# Reading a minibinder interface on a DUF3173 protein

The surface this binder covered, on a DUF3173 domain-containing protein from Bacilli, combined short helical stretches with neighbouring loops. A phenylalanine, a methionine and a pair of valines gave it a hydrophobic patch, accompanied by amide side chains, accessible backbone and basic residues. The 86-residue minibinder met it mainly with helices 3 and 4. All structures and binding effects described here were inferred by computation, not observed in experiments.

Target sequence: METKCDFMVNRAILIEMGFKPSQAARMIKESKTYLARVEGIDFYNNRQVGVVPSRVIEHLFHIQVAE

Starting binder: PSAKEILAGMNEADIEELGLIIDLVVRRHFGMSLRRFAEMSYENYKEEAEEELGEEALSFEEARKQLIRNLFIALAPEAMELMAAQ

Predicted complex (target, then binder):
Amino acid sequence: METKCDFMVNRAILIEMGFKPSQAARMIKESKTYLARVEGIDFYNNRQVGVVPSRVIEHLFHIQVAE
Amino acid sequence: PSAKEILAGMNEADIEELGLIIDLVVRRHFGMSLRRFAEMSYENYKEEAEEELGEEALSFEEARKQLIRNLFIALAPEAMELMAAQ
Repeated sequence: METKCDFMVNRAILIEMGFKPSQAARMIKESKTYLARVEGIDFYNNRQVGVVPSRVIEHLFHIQVAE
Repeated sequence: PSAKEILAGMNEADIEELGLIIDLVVRRHFGMSLRRFAEMSYENYKEEAEEELGEEALSFEEARKQLIRNLFIALAPEAMELMAAQ
């Protein structure tokens, strides 16, 4: 049974959705902080990582992200 | 030896070889190639470096190599297991 995979979200996808560039960057940064500090996935405490799972974006910002 | 000690002994060719292993790890965890992962990440990194920190950002290829190093450190047990299987 194939599980539902998180869609990976970057800054460009958020801008395409209508967020301003600064808002998109902040959303990615906040999501990485949440993943590292709350979920304990230290991998996201890394400057070269610029993608986050869609579930975190949807949870934190109360929006739906389409693939 | 630790992942950091292993990296300290690697030249540029060694990093590219490591990238082949890291590509397998990224595909397993994220469903995409390492290059695609790096491509999707680059603009966020570049904006953070230039706008928040006032730094000159690495080129894409330099950032990709740094990502390889950082992912090796973060996912060392899995990466080392794959290296041993090769």

Each candidate was built on the current lead, the best design up to that point, and compared with it. Substitutions always refer to the binder.

## 1. F37S

The modelled interface improved with F37S, and this candidate became the current lead. In helix 3, F37 had rested against target F43, V49 and V51, whereas serine made no lasting contact. However, binder H29 and A74 now reached target F43, and binder F30 reached target V51. Removing the ring may have let its neighbours settle onto the hydrophobic patch in this particular background.

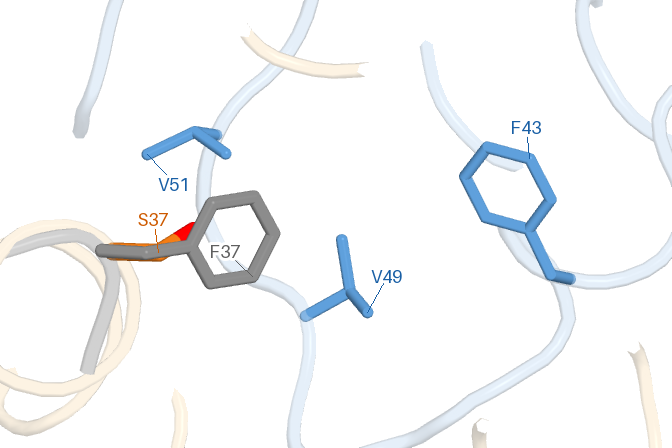
F37S beside target F43, V49 and V51, with the old side chain gray, the new one orange and target residues blue. Here and below, any dashes link polar atoms that lie close in one sampled model; the text follows the consensus of the predictions, so the two can differ.

## 2. M40I, E43D, L58R

Together, M40I, E43D and L58R ranked far lower. In the current lead, M40 in helix 3 lay against target N10 and V51 and made a backbone hydrogen bond to N10. Binder E43 and L58 only grazed target R11 and Q48, respectively. The candidate could not be placed reliably on the target, so its contacts offered no explanation.

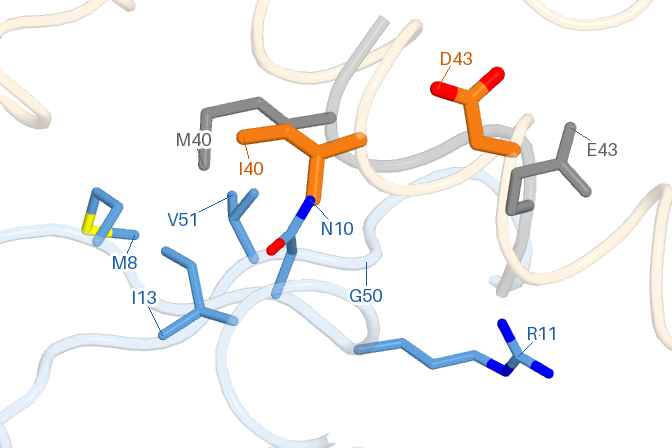
M40I and E43D laid onto the earlier design's pose, near target N10, R11 and V51.

## 3. M40P, Y45N, L75V

The candidate carrying M40P, Y45N and L75V also ranked far lower, with no dependable binding pose. Besides M40, it altered Y45, which had leaned on target Q48, and L75, which had met target F43. Proline lacks a backbone NH and tends to distort helices, making it a plausible culprit, but the other substitutions also shrank contacting side chains.

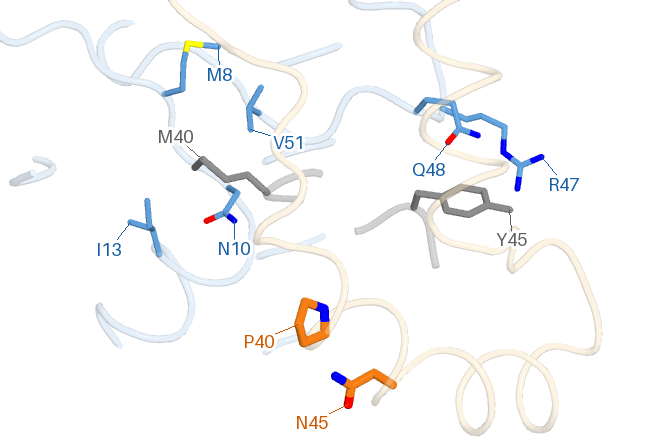
M40P and Y45N laid onto the earlier design's pose, near target N10, Q48 and V51.

## 4. E43D, L75F

With E43D and L75F, the binder was predicted to bind more weakly. Aspartate, like glutamate before it, hardly reached target R11. F75 in helix 4 kept leucine's contact with target F43, but binder H29 lost its own, while binder N44 picked up target G50. The larger ring may have crowded the existing packing, although neither substitution was tested alone.

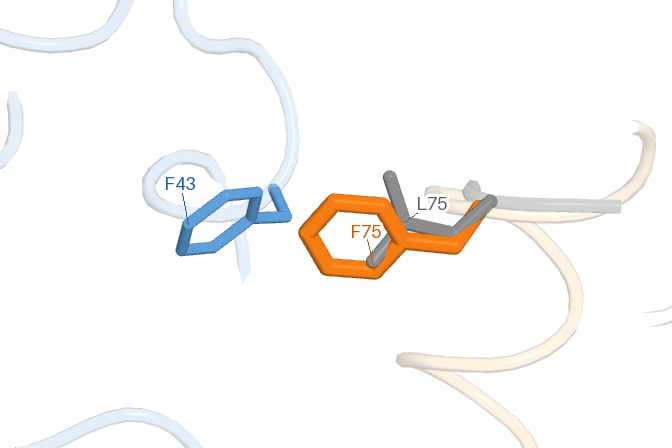
L75F next to target F43.

## 5. M40S, L58N, L71S

The modelled interface deteriorated sharply with M40S, L58N and L71S. S40 preserved the backbone hydrogen bond to target N10 but lost methionine's packing against N10 and V51. S71 only brushed target F43, which leucine had covered, and N58 in the loop had no stable partner. Loss of nonpolar contact was the likely cost, and a new hydrogen bond from binder N70 to target Q48 did not make up for it.

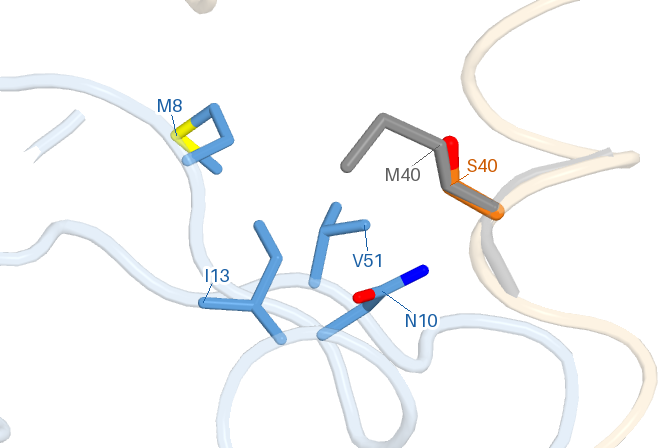
M40S among target M8, N10, I13 and V51.

## 6. E43D, E47Y

Pairing E43D with E47Y gave tighter predicted binding, and both substitutions were carried forward. E47 in helix 3 had formed a salt bridge with target R11. Now D43, one turn earlier, supplied that bridge, while Y47 spread over target R11, P21, S22 and A25. Binder N44 let go of R11.

The pair apparently kept the charge pairing while adding a broad aromatic face against a target helix. Neither substitution could be credited alone.

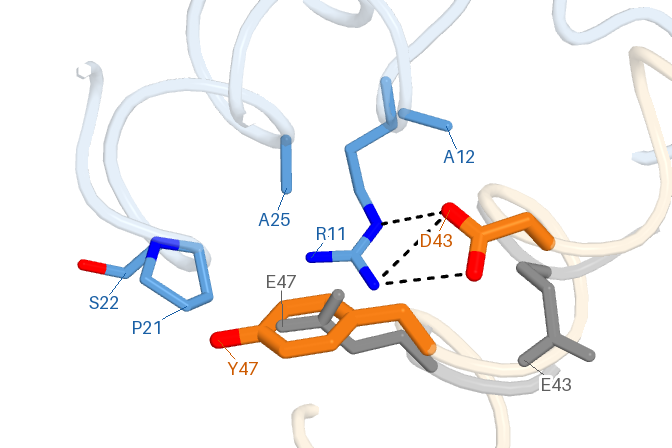
E47Y and E43D with target R11, A12, P21, S22 and A25.

## 7. Q66Y

Q66Y left the ranking essentially unchanged and was not kept. Tyrosine in helix 4 lay against target Q48, as glutamine had. Meanwhile, binder Y45 lost contact with Q48, and binder N70 lost its hydrogen bond to target N46. The larger side chain found no additional partner.

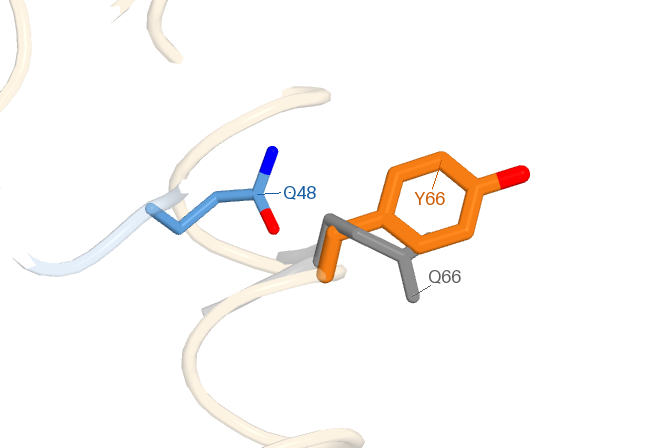
Q66Y beside target Q48.

## 8. E48Q, Q66Y, A74F

Combining E48Q, Q66Y and A74F made predicted binding much weaker. A74 in helix 4 had touched target F43, and phenylalanine reached target D42 as well. However, binder H29 lost target F43, and binder F30 lost target Y44 and V51. Binder position 48 stayed marginal.

Since Q66Y alone had been neutral, one reasonable reading was that the bulk of F74 displaced helix 2, though an effect of E48Q could not be excluded.

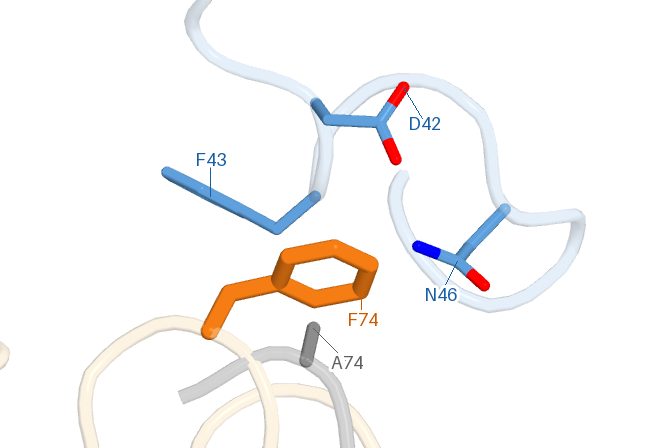
A74F with target D42, F43 and N46.

## 9. F30H, A49G, A63I

F30H, A49G and A63I sent the candidate far down the ranking. F30 in helix 2 had nestled among target M8, F43, Y44, V49 and V51, and the more polar histidine replaced all of this with a hydrogen bond to Y44. I63 gained packing against target Q48, while G49, like alanine, scarcely met target R47. Lost hydrophobic coverage probably mattered, and glycine may also have destabilized helix 3.

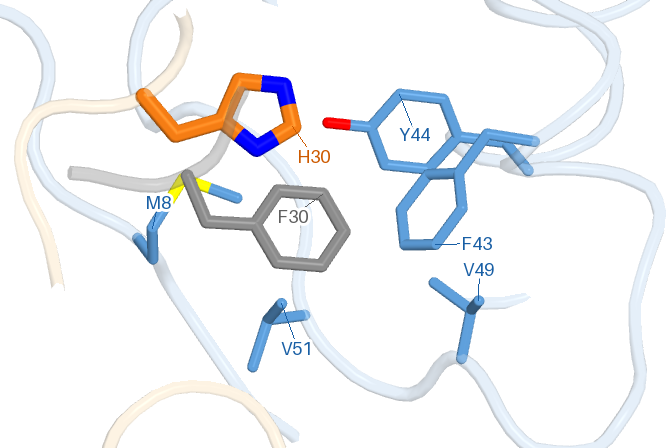
F30H among target M8, F43, Y44, V49 and V51.

## 10. L75Y

On its own, L75Y caused the modelled interface to deteriorate. Leucine had sat against target F43, but tyrosine only skimmed it. Binder H29 also lost F43, and binder Y47 slipped off target P21. As with L75F, an aromatic ring seemed to fit poorly here while the binder carried S37 and L71.

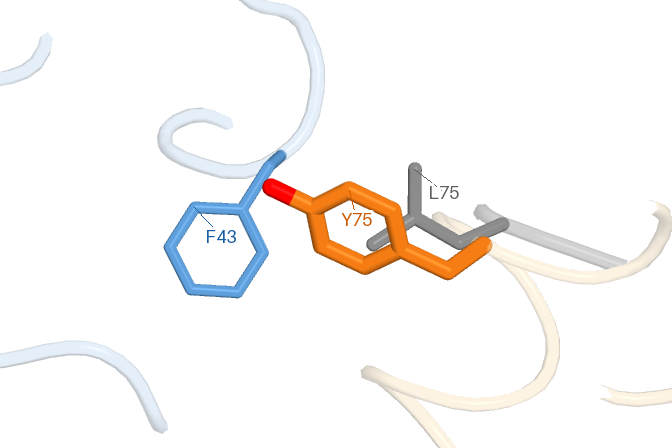
L75Y next to target F43.

## 11. F30I, N44D, L71F

Much weaker binding was predicted for F30I, N44D and L71F. I30 retained only target M8 from phenylalanine's broad footprint, and binder position 44 traded target I28 for G50. F71 reached target V49 in addition to F43, but binder H29 and L75 both came away from F43. Extra bulk at position 71 apparently could not replace the ring at position 30, although the individual effects were not separated.

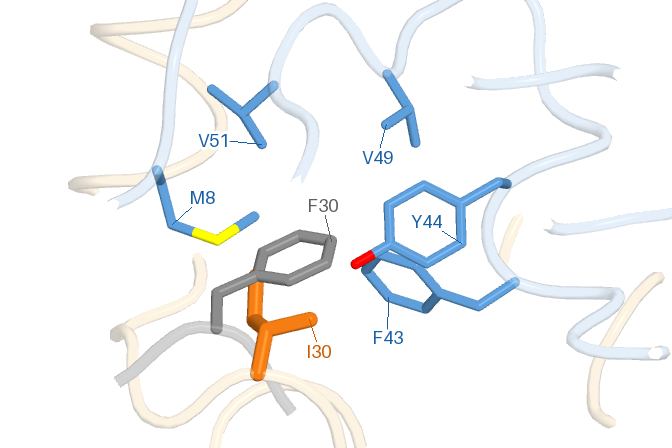
F30I with target M8, F43, Y44, V49 and V51.

## 12. N44Q, L67V, A76E

The candidate with N44Q, L67V and A76E ranked far below the current lead. Q44 kept target I28, added A25 and G50, and hydrogen-bonded to the A25 backbone. V67 still touched target Q48, and position 76 remained out of steady contact. Binder Y47 lost target P21, but the contacts hardly explained so large a drop. Valine's modest helix propensity or the new charge might have disturbed helix 4.

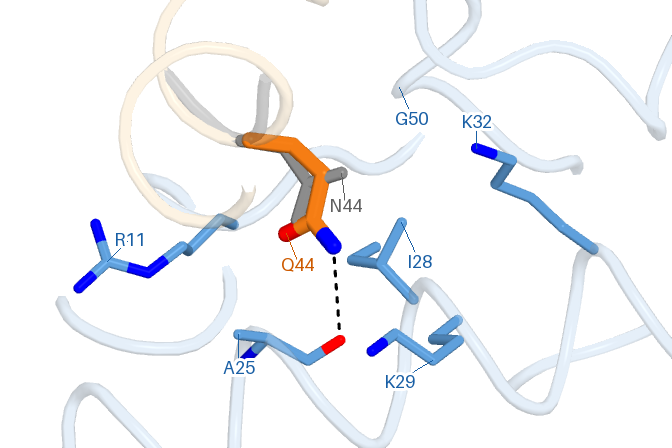
N44Q near target A25, I28, K29 and G50.

## 13. S37F, L71A, L75Y

The modelled interface improved with S37F, L71A and L75Y, and all three entered the current lead. S37 had only grazed target V51, whereas the restored phenylalanine covered target F43, V49 and V51. A71 and Y75 both contacted F43, joined by binder L67. Target R47 gained packing from binder Y45 and a salt bridge from binder E48. Binder H29 and F30 gave up target F43 and V51, respectively.

Serine had earlier outranked phenylalanine at position 37, and L75Y alone had been unfavorable. Shrinking L71 may have made room for both rings around target F43, though L71A was never tested by itself.

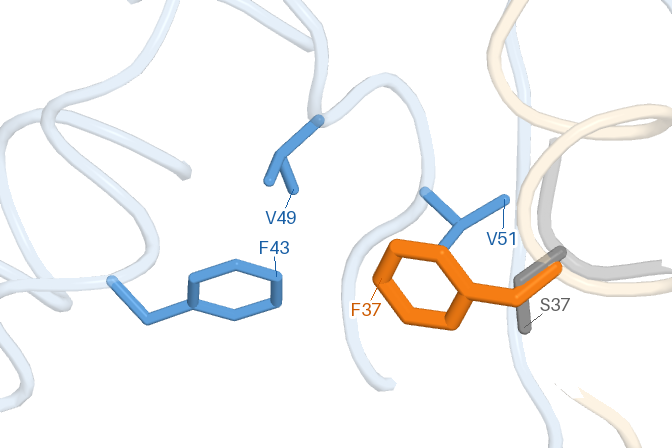
S37F beside target F43, V49 and V51.

## 14. N44T

Predicted binding held steady with N44T, so the current lead stayed. Threonine kept target I28, added G50 and hydrogen-bonded to the backbones of target R11 and G50. Elsewhere, binder F30 lost target Y44, and the bridge from binder E48 to target R47 disappeared. These gains and losses may have cancelled.

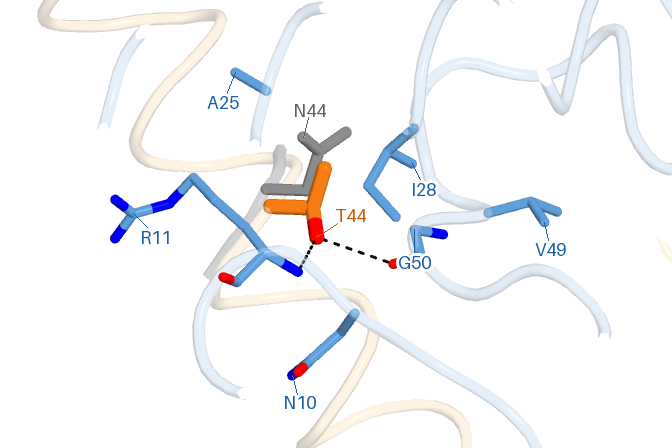
N44T near target R11, I28 and G50.

## 15. F30Y, D43N

F30Y with D43N ranked about level with the current lead and was not adopted. Y30 preserved the contacts with target F43 and Y44 and added M8. N43 replaced the salt bridge to target R11 with a hydrogen bond. Both substitutions seemed to conserve the essential chemistry, a large aromatic ring and a polar partner for arginine, although opposing effects could have been hidden.

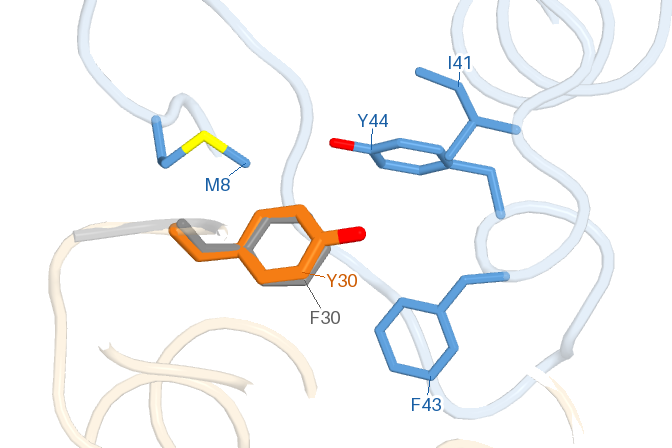
F30Y among target M8, I41, F43 and Y44.

## 16. N44F

N44F made no appreciable difference to predicted binding and was left out. Asparagine had touched target I28, while phenylalanine extended across A25, I28, K29, K32 and G50. Binder E48 gained a salt bridge to target K29, and binder Y45 lost target Q48. The contacts did not reveal why the wider footprint brought no benefit.

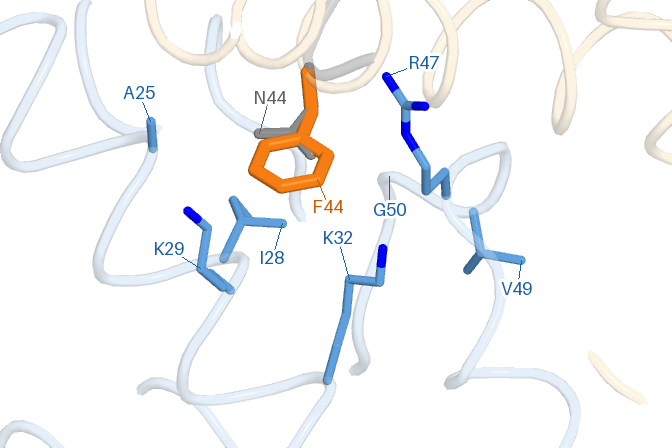
N44F with target A25, I28, K29, K32 and G50.

## The resulting design and what the predictions favor

Candidate 13 was the best overall. It ranked far higher than the start and had a confidently predicted interface. With position 37 back to phenylalanine, its net substitutions were E43D, E47Y, L71A and L75Y.

Final binder: PSAKEILAGMNEADIEELGLIIDLVVRRHFGMSLRRFAEMSYDNYKYEAEEELGEEALSFEEARKQLIRNAFIAYAPEAMELMAAQ

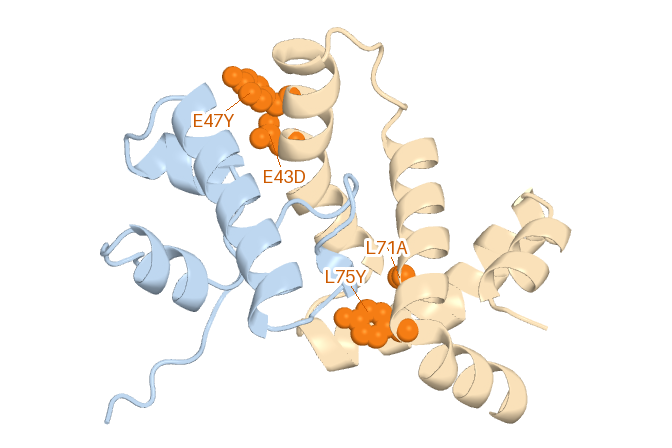
The final complex, with the target pale blue, the binder pale orange and side chains that differ from the start as orange spheres.

The predictions favor a closely fitted hydrophobic cover over target F43, V49 and V51. On the binder, that means phenylalanine or tyrosine at position 30, methionine at 40 against target N10 and V51, and F37 and Y75 combined with small alanines at 71 and 74. These sizes are best chosen together, since the same ring fared differently with different neighbours.

Around target R11, they favor a short polar partner at binder position 43 together with tyrosine at 47, reaching toward target P21 and A25. The final model also paired binder E48 and E55 with target R47, and binder E52 with target K29. Binder S41 and N70 hydrogen-bonded to the target's G50 backbone and N46, respectively, although none of these supporting contacts was tested in isolation.

Binder positions 44 and 66 tolerated single substitutions without gain, so extra contacts alone are a poor guide. The changes to avoid, judging mostly from combined substitutions, are losing the large ring at 30, replacing M40, and adding bulk at 71, 74 or 75 without making room around target F43.